How do you grip a protein surface that mixes opposite charges with greasy rings? Acidic and basic side chains give up their water reluctantly unless offered a partner, while aromatic ones favor close nonpolar company. That is the problem posed by [ribosomal protein bS18]-alanine N-acetyltransferase from Rhodobacterales, which we approach with a 94-residue minibinder. Every structure and binding effect here is a computer model's presumably sensible guess, and none has been measured.

Here is the target: MTRTATQMAALHARAFSRGGAWTRKDFEELLVARNMTICHHDHGFAVLRIVPPEAEILTIAVDPSHQGKGFGRVLLQELMAHAQEARVEDIFLEVDSTNHAARALYASAGFDETGLRKNYYRYKNGAFGDAILLAKTFFY

And here is the starting binder: MEKEFTIRISKKAEMLVRLDEDGIVILDPIRGRLTYGLQLIAKKLEKRGFEVRLNPPYPIPEDVSDEDLLAKANEDLDATFDPDDIVEDIIRRL

The predicted pose of the binder on its target:
Amino acid sequence: MTRTATQMAALHARAFSRGGAWTRKDFEELLVARNMTICHHDHGFAVLRIVPPEAEILTIAVDPSHQGKGFGRVLLQELMAHAQEARVEDIFLEVDSTNHAARALYASAGFDETGLRKNYYRYKNGAFGDAILLAKTFFY
Amino acid sequence: MEKEFTIRISKKAEMLVRLDEDGIVILDPIRGRLTYGLQLIAKKLEKRGFEVRLNPPYPIPEDVSDEDLLAKANEDLDATFDPDDIVEDIIRRL
Repeated sequence: MTRTATQMAALHARAFSRGGAWTRKDFEELLVARNMTICHHDHGFAVLRIVPPEAEILTIAVDPSHQGKGFGRVLLQELMAHAQEARVEDIFLEVDSTNHAARALYASAGFDETGLRKNYYRYKNGAFGDAILLAKTFFY
Repeated sequence: MEKEFTIRISKKAEMLVRLDEDGIVILDPIRGRLTYGLQLIAKKLEKRGFEVRLNPPYPIPEDVSDEDLLAKANEDLDATFDPDDIVEDIIRRL
């Protein structure tokens, strides 16, 4: 359930197979950073950066063999609970415009589109992809 | 030799700068929204010959000018900063 940087990188590579997956070194740095919250699940993990009054969802990775079974929703709910506990006013993220499942998940959780980053992702095949900026405001 | 220090970007934004054992410069935002600011600083450091890693590893847009990155960074910070002064400060302290 709890994962090493090597295990996180392996799962991340499977989940982001088109490109943009993070390396073992990247996860080593994330694990020691001061403002990161990491949630682990049997089939996935998620990373949240909390810098009040904002938080950023950095990644949600679910093993492709277990996608579509609600694990992404559980991870998202856990991240939002952490953000609310820290009294965060806004939580935001960037998602590939073609990741329709993730976009639907965030929409159902009350995230709104706030912007677009053209040609933000560079895929392994050399093509570019757009990122949609999403945000949700908490009221206390 | 590893080195670590903090750079203030604005009154509300700071980043940690670290030189790791492989000579890679790591930029880690510790306060404020710095996505575009980090990308701009990293781009300028790379032009000066440094190998740079962002934490988290945000992509650096290839088709965005330094001027556009600065404008977006200033919007995020609701402030202005001098990226060249920041880059020189980093290099001096490395």

Each round alters the working design and is compared with it. Substituted residues always belong to the binder, and the partners they touch to the target.

We begin with proline 59 to phenylalanine and glutamate 62 to tyrosine, in a loop where the proline rests on Tyr120 and the glutamate pairs with Arg122. Predicted binding is unchanged, so we keep the original. The phenylalanine meets Gly20 and Tyr121, the tyrosine finds no lasting partner, and the binder's Gln39 and Asn55 gain hydrogen bonds. Gains and losses may cancel.

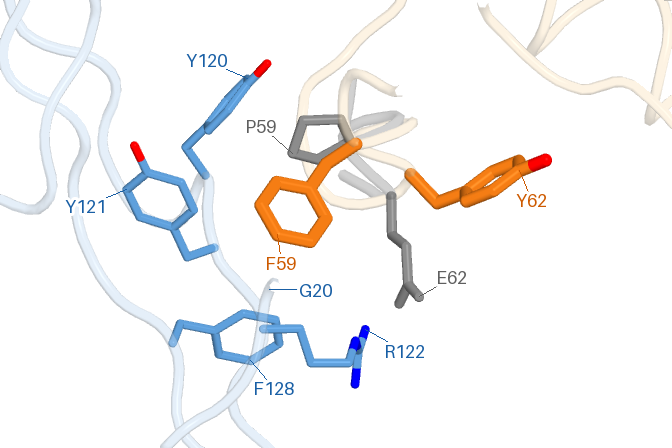
Proline 59 to phenylalanine and glutamate 62 to tyrosine near Tyr120, Tyr121 and Arg122, with old side chains gray, new ones orange and target residues blue. In every panel, a dashed line is a polar contact in that particular model; the discussion ignores those that don't recur across predictions.

Round two combines isoleucine 26 to glutamate, asparagine 55 to phenylalanine and proline 83 to glutamate. The first two sit on strands, respectively grazing and pressing against Glu29; the proline, in helix three, has no regular partner. Predicted affinity falls sharply, and the model cannot place the binder reliably. An acid beside Glu29 may be repelled, though all three are suspects.

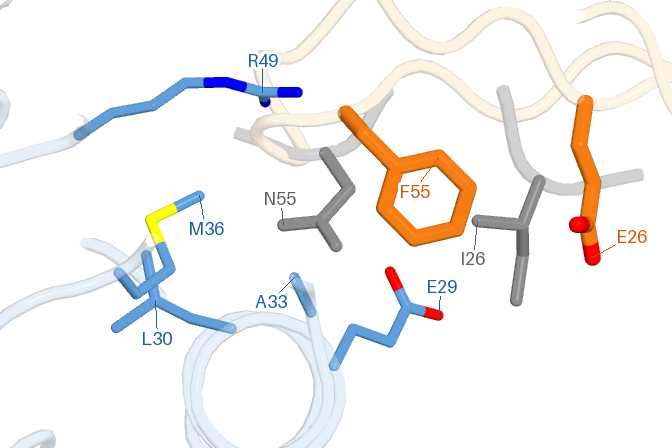
Asparagine 55 to phenylalanine and isoleucine 26 to glutamate near the target's Glu29 and Leu30.

Next come glutamine 39 to methionine, in helix one at the edge of Tyr120, and arginine 53 to glycine, on strand four, where the arginine lies against Lys25 and pairs with Asp26. The modelled interaction gets much weaker, with no trustworthy arrangement. Glycine cannot make that salt bridge and may loosen the strand.

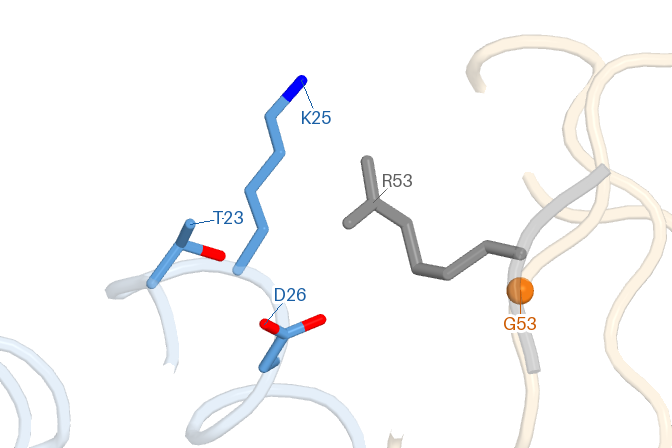
Arginine 53 to glycine beside the target's Lys25 and Asp26.

Round four brings proline 29 to tyrosine and asparagine 55 to tyrosine, strand residues that lean on Arg49 and Glu29 respectively. Predicted binding is greatly reduced and the binder's placement is uncertain. Perhaps there is too little room for these rings.

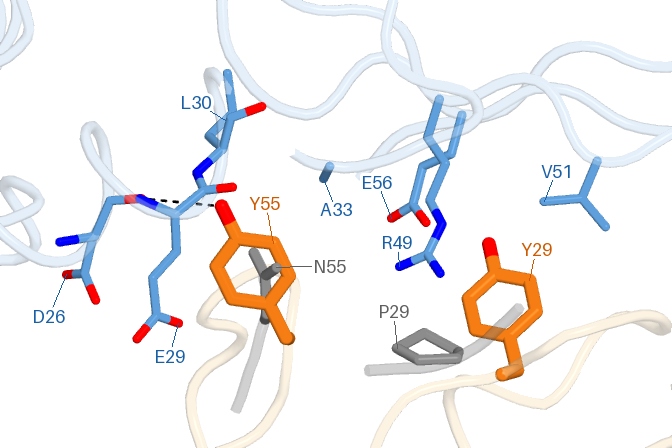
Asparagine 55 to tyrosine and proline 29 to tyrosine near the target's Glu29 and Arg49.

Now take isoleucine 26 to histidine, at the fringe of Glu29, with glycine 32 to glutamate, in a loop that brushes Val51. This variant is predicted to bind more weakly. Without a dependable structure we can only speculate that the turn needs glycine's flexibility, or that nearby Glu54 on the target repels the acid.

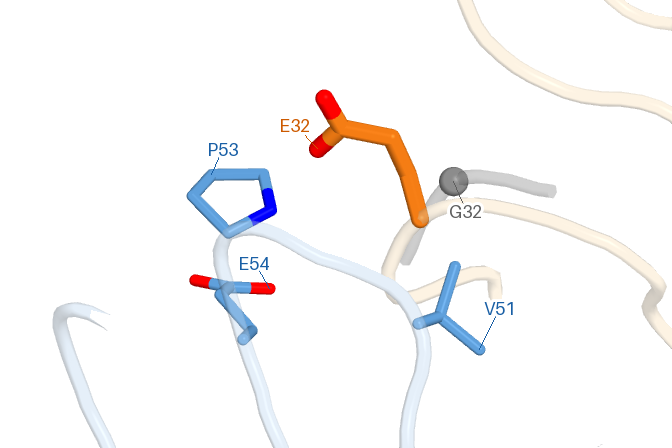
Glycine 32 to glutamate, overlaid on the earlier pose, near the target's Val51 and Glu54.

Round six has arginine 33 to tryptophan, arginine 53 to tryptophan and tyrosine 58 to histidine. The loop arginine at 33 touches Phe92, the other pairs with Asp26, and the loop tyrosine hydrogen-bonds to Glu56. The combination is computed to be highly unfavorable, and no convincing complex emerges. Removing two positive charges facing acidic patches may contribute.

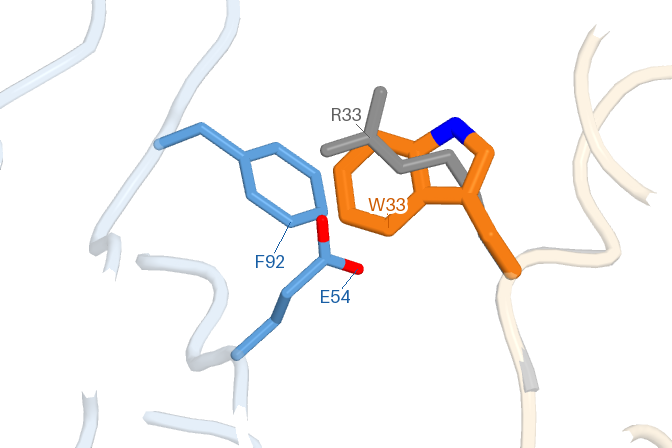
Arginine 33 to tryptophan, overlaid on the earlier pose, near the target's Glu54 and Phe92.

Then we have arginine 31 to tyrosine, on strand three just reaching Val51; arginine 53 to proline, at the Asp26 salt bridge; and proline 57 to valine, in the loop against Trp22 and Asp26. Predicted affinity drops steeply, leaving the geometry unresolved. Proline lacks both the charge and the backbone NH, so it plausibly upsets pairing and strand alike.

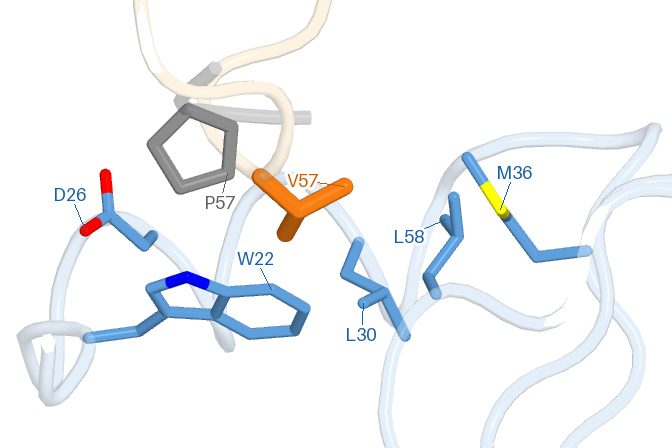
Proline 57 to valine among the target's Trp22, Asp26 and Leu30.

Round eight alters two salt bridges: arginine 18 to aspartate, on strand two opposite Glu29, and glutamate 62 to aspartate, opposite Arg122. The modelled interaction gets weaker, and the docking is doubtful. Charge reversal at 18 seems the likelier cause, since it sets acid against acid.

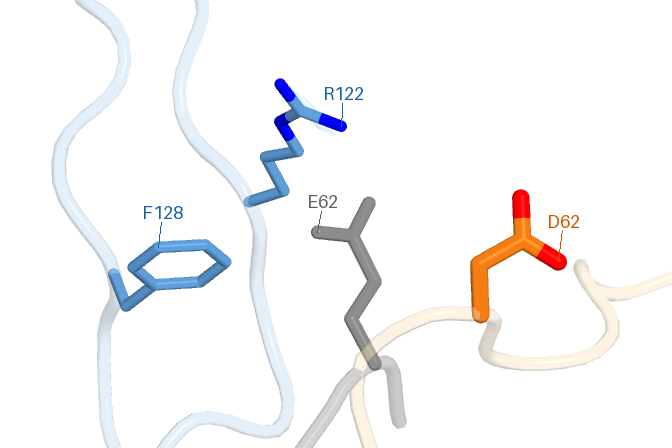
Glutamate 62 to aspartate near the target's Arg122 and Phe128.

Round nine joins arginine 33 to glutamine, arginine 53 to asparagine and glutamate 62 to tryptophan, at the contacts with Phe92, Asp26 and Arg122 respectively. The binder is predicted to bind far more weakly, with no settled position. Every variant lacking the binder's Arg53 has fared badly, suggesting that its charge matters, although it never changes alone.

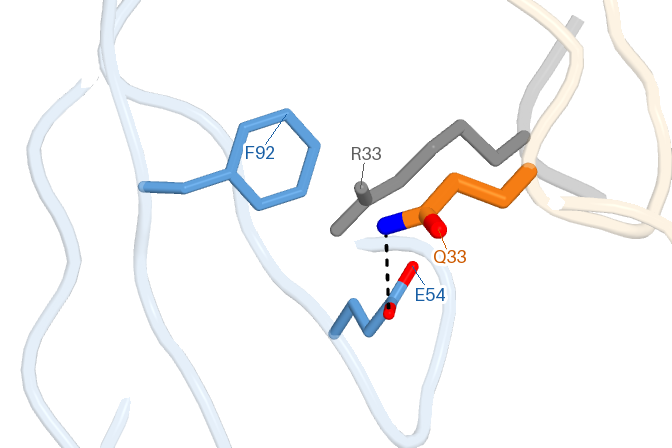
Arginine 33 to glutamine near the target's Glu54 and Phe92.

In round ten we make aspartate 28 to serine, threonine 35 to lysine and aspartate 63 to asparagine. The aspartates, on strand three and in a loop, skim Ala33 and Asn119; the threonine, in helix one, holds nothing consistently. Predicted binding is improved, and this becomes the working design. The lysine bridges Glu56 and Glu94, the asparagine lies on Phe128, and the serine is free. One positive charge serving two acids is an attractive explanation, though it is not isolated here.

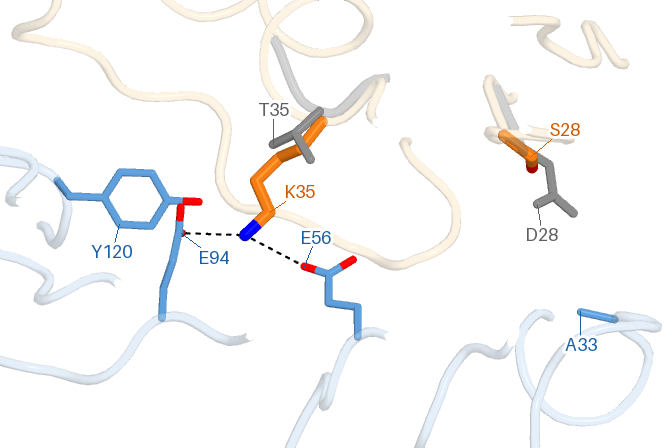
Threonine 35 to lysine and aspartate 28 to serine, with the target's Ala33, Glu56 and Glu94.

We follow with glutamate 62 to valine, at the Arg122 salt bridge, and lysine 72 to glutamate, at a helix two position without a stable partner. Predicted affinity rises, and both are carried forward. The valine lightly touches Arg122 and Phe128, the glutamate pairs with Arg117, and the binder's Asp22 now pairs with Lys25. Turning repulsion near Arg117 into attraction may outweigh the lost bridge.

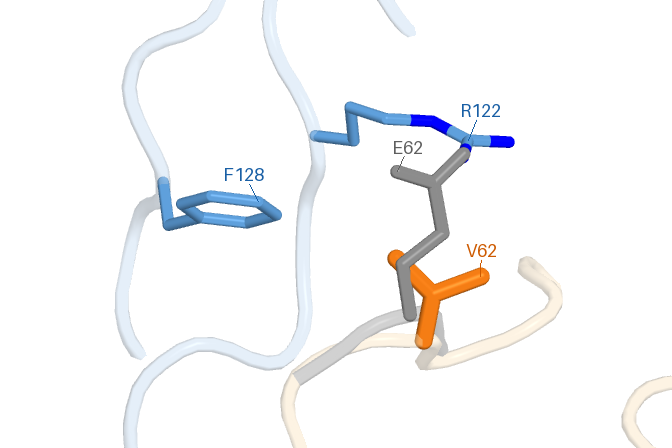
Glutamate 62 to valine beside the target's Arg122 and Phe128.

Round twelve applies lysine 35 to threonine and asparagine 63 to aspartate, where the lysine holds Glu56 and Glu94 and the asparagine contacts Asn119 and Phe128. Predicted binding is much reduced, so we discard the pair. The aspartate keeps Phe128 and hydrogen-bonds to Asn119, whereas the threonine scarcely reaches Glu94 and Tyr120. That points to the lysine's salt bridges as the main loss.

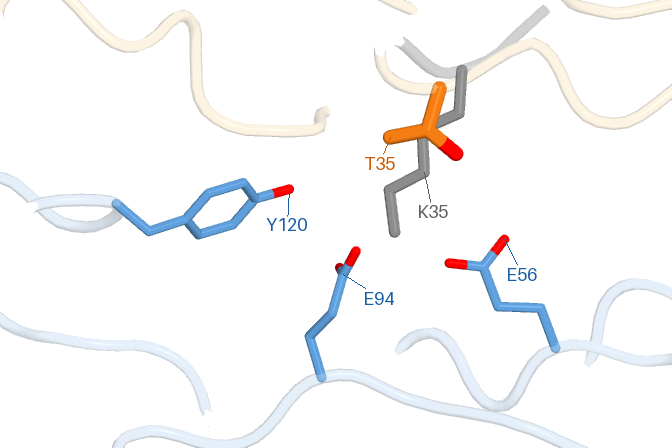
Lysine 35 to threonine near the target's Glu56, Glu94 and Tyr120.

Next are isoleucine 26 to tyrosine, at the margin of Glu29, and tyrosine 36 to isoleucine, in helix one, where the hydroxyl-bearing residue hydrogen-bonds to Arg117. The modelled interaction gets stronger, and we adopt both. The new ring settles against Glu29 and the isoleucine against Arg117. Closer packing on these long side chains may repay the missing hydrogen bond.

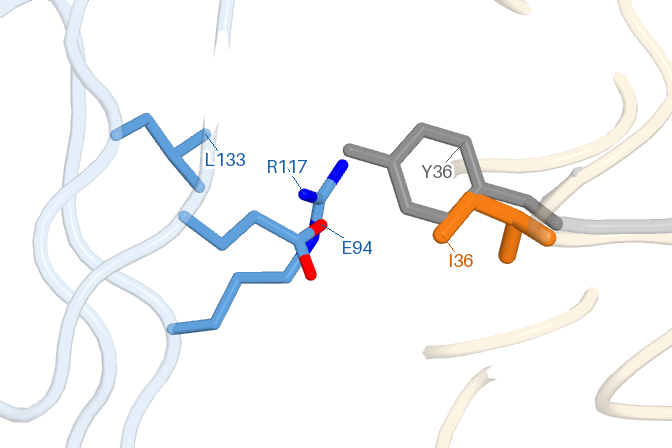
Tyrosine 36 to isoleucine near the target's Glu94, Arg117 and Leu133.

Round fourteen is a single substitution, tyrosine 58 to phenylalanine. The tyrosine hydrogen-bonds to Glu56 and lies against both it and Leu58. Deleting the hydroxyl is computed to be unfavorable, so tyrosine stays. The ring keeps both packing partners, which implicates the lost hydrogen bond: a covered carboxylate needs donors.

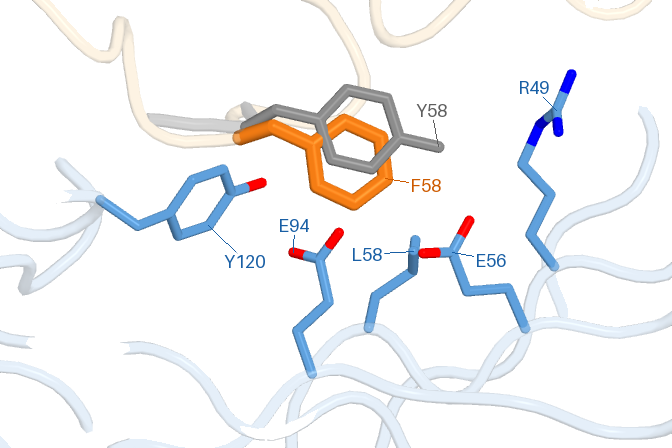
Tyrosine 58 to phenylalanine beside the target's Glu56 and Leu58.

Its neighbor follows, proline 59 to glycine, where the proline now sits against Tyr120 and Tyr121. Predicted affinity falls, and we retain proline. Glycine keeps neither contact, and the binder's Asp22 and Lys35 each lose a salt bridge. Since phenylalanine was tolerated in round one, this position probably needs nonpolar bulk against the tyrosines.

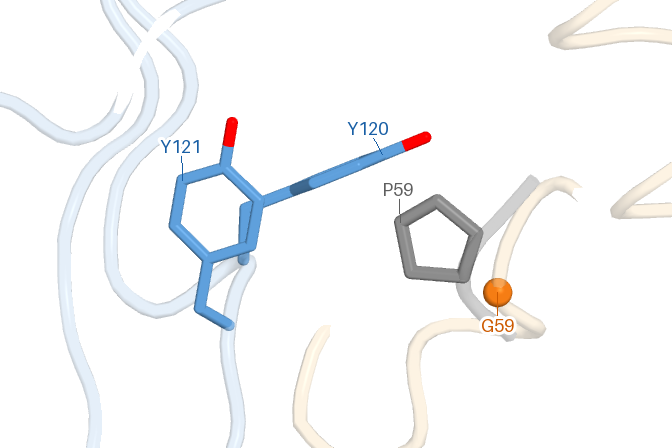
Proline 59 to glycine next to the target's Tyr120 and Tyr121.

Round sixteen pairs tyrosine 26 to asparagine with isoleucine 36 to valine, shrinking the residues that cover Glu29 and Arg117. Predicted binding is essentially unchanged, and the working design stands. The asparagine loses contact and the valine only grazes Arg117. The contacts don't explain this tolerance, which cautions against crediting round thirteen to packing alone.

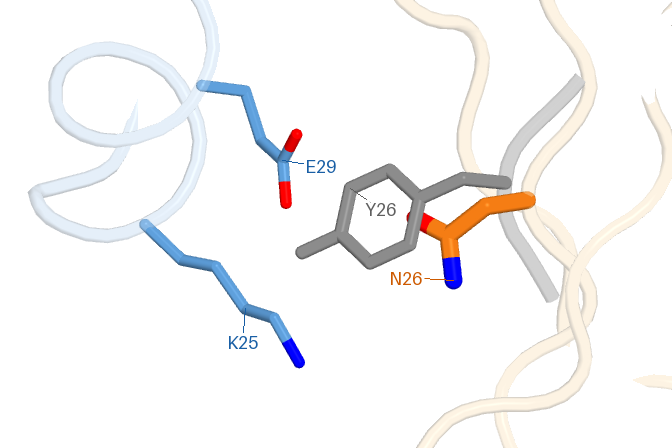
Tyrosine 26 to asparagine near the target's Lys25 and Glu29.

Now consider two loop substitutions, aspartate 22 to tryptophan and proline 56 to glutamine. The aspartate pairs with Lys25, and the proline nestles among Met36, Arg49 and Leu58. The modelled interaction weakens drastically, and no credible complex forms. Either losing the charge pair or putting an amide in a largely nonpolar hollow could be responsible.

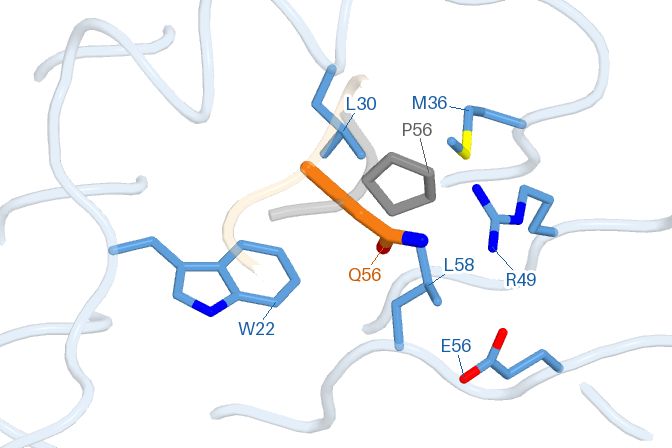
Proline 56 to glutamine among the target's Met36, Arg49 and Leu58.

Round eighteen is tyrosine 26 to phenylalanine, at the ring resting on Glu29. This version is predicted to bind more tightly, and we keep it. The ring still covers Glu29, while the binder's Asp22 adds packing on Lys25 and its Ile36 slips off Arg117. These shifts don't clearly explain the gain; perhaps the hydroxyl, with no hydrogen bond to the target, was costly to take out of water.

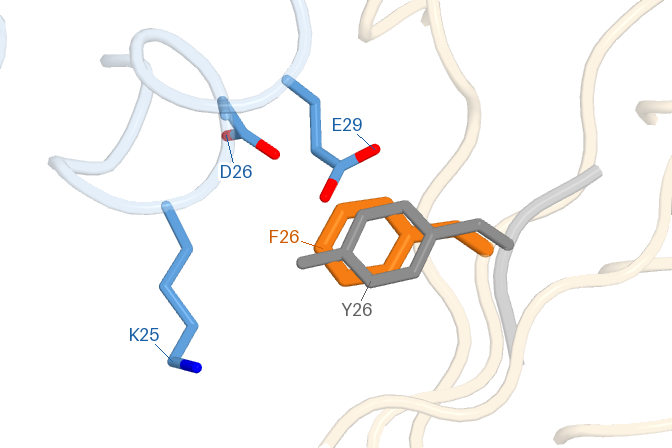
Tyrosine 26 to phenylalanine near the target's Lys25, Asp26 and Glu29.

That gives the best design overall, with a confidently modelled interface and far stronger predicted binding than the start. It carries Phe26, Ser28, Lys35, Ile36, Val62, Asn63 and Glu72.

Here is its sequence: MEKEFTIRISKKAEMLVRLDEDGIVFLSPIRGRLKIGLQLIAKKLEKRGFEVRLNPPYPIPVNVSDEDLLAEANEDLDATFDPDDIVEDIIRRL

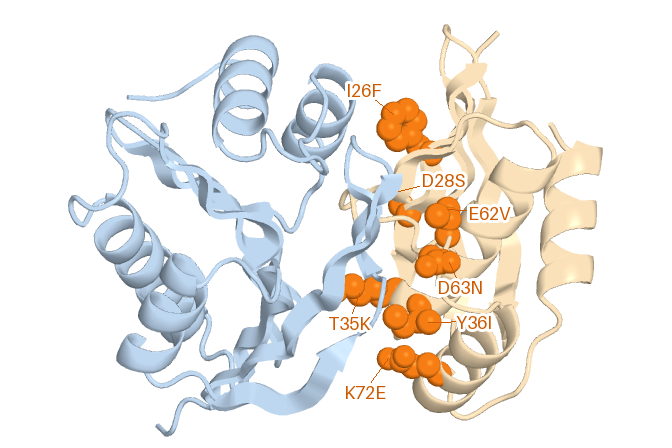
The final complex, target pale blue and binder pale orange, with side chains that differ from the start as orange spheres.

So what does this target want? The predictions favor matched charges: binder Lys35 between the target's Glu56 and Glu94, binder arginines at 18, 33 and 53 facing Glu29, Glu54 and Asp26, and binder acids at 20 and 22 for Lys25 and at 72 for Arg117. Most of these assignments rest on contacts and combined substitutions.

They also favor a binder loop with prolines at 56 and 57 against the target's Met36, Leu58 and Trp22, a tyrosine at 58 donating to Glu56, and nonpolar bulk at 59 against Tyr120 and Tyr121. At binder position 26, phenylalanine is preferred to tyrosine. The clearest things to avoid are removing the hydroxyl at 58 and putting glycine at 59. With less certainty, the predictions also argue against giving up the positive charges at 35 and 53, putting large rings at 55, and placing acids opposite the target's Glu29.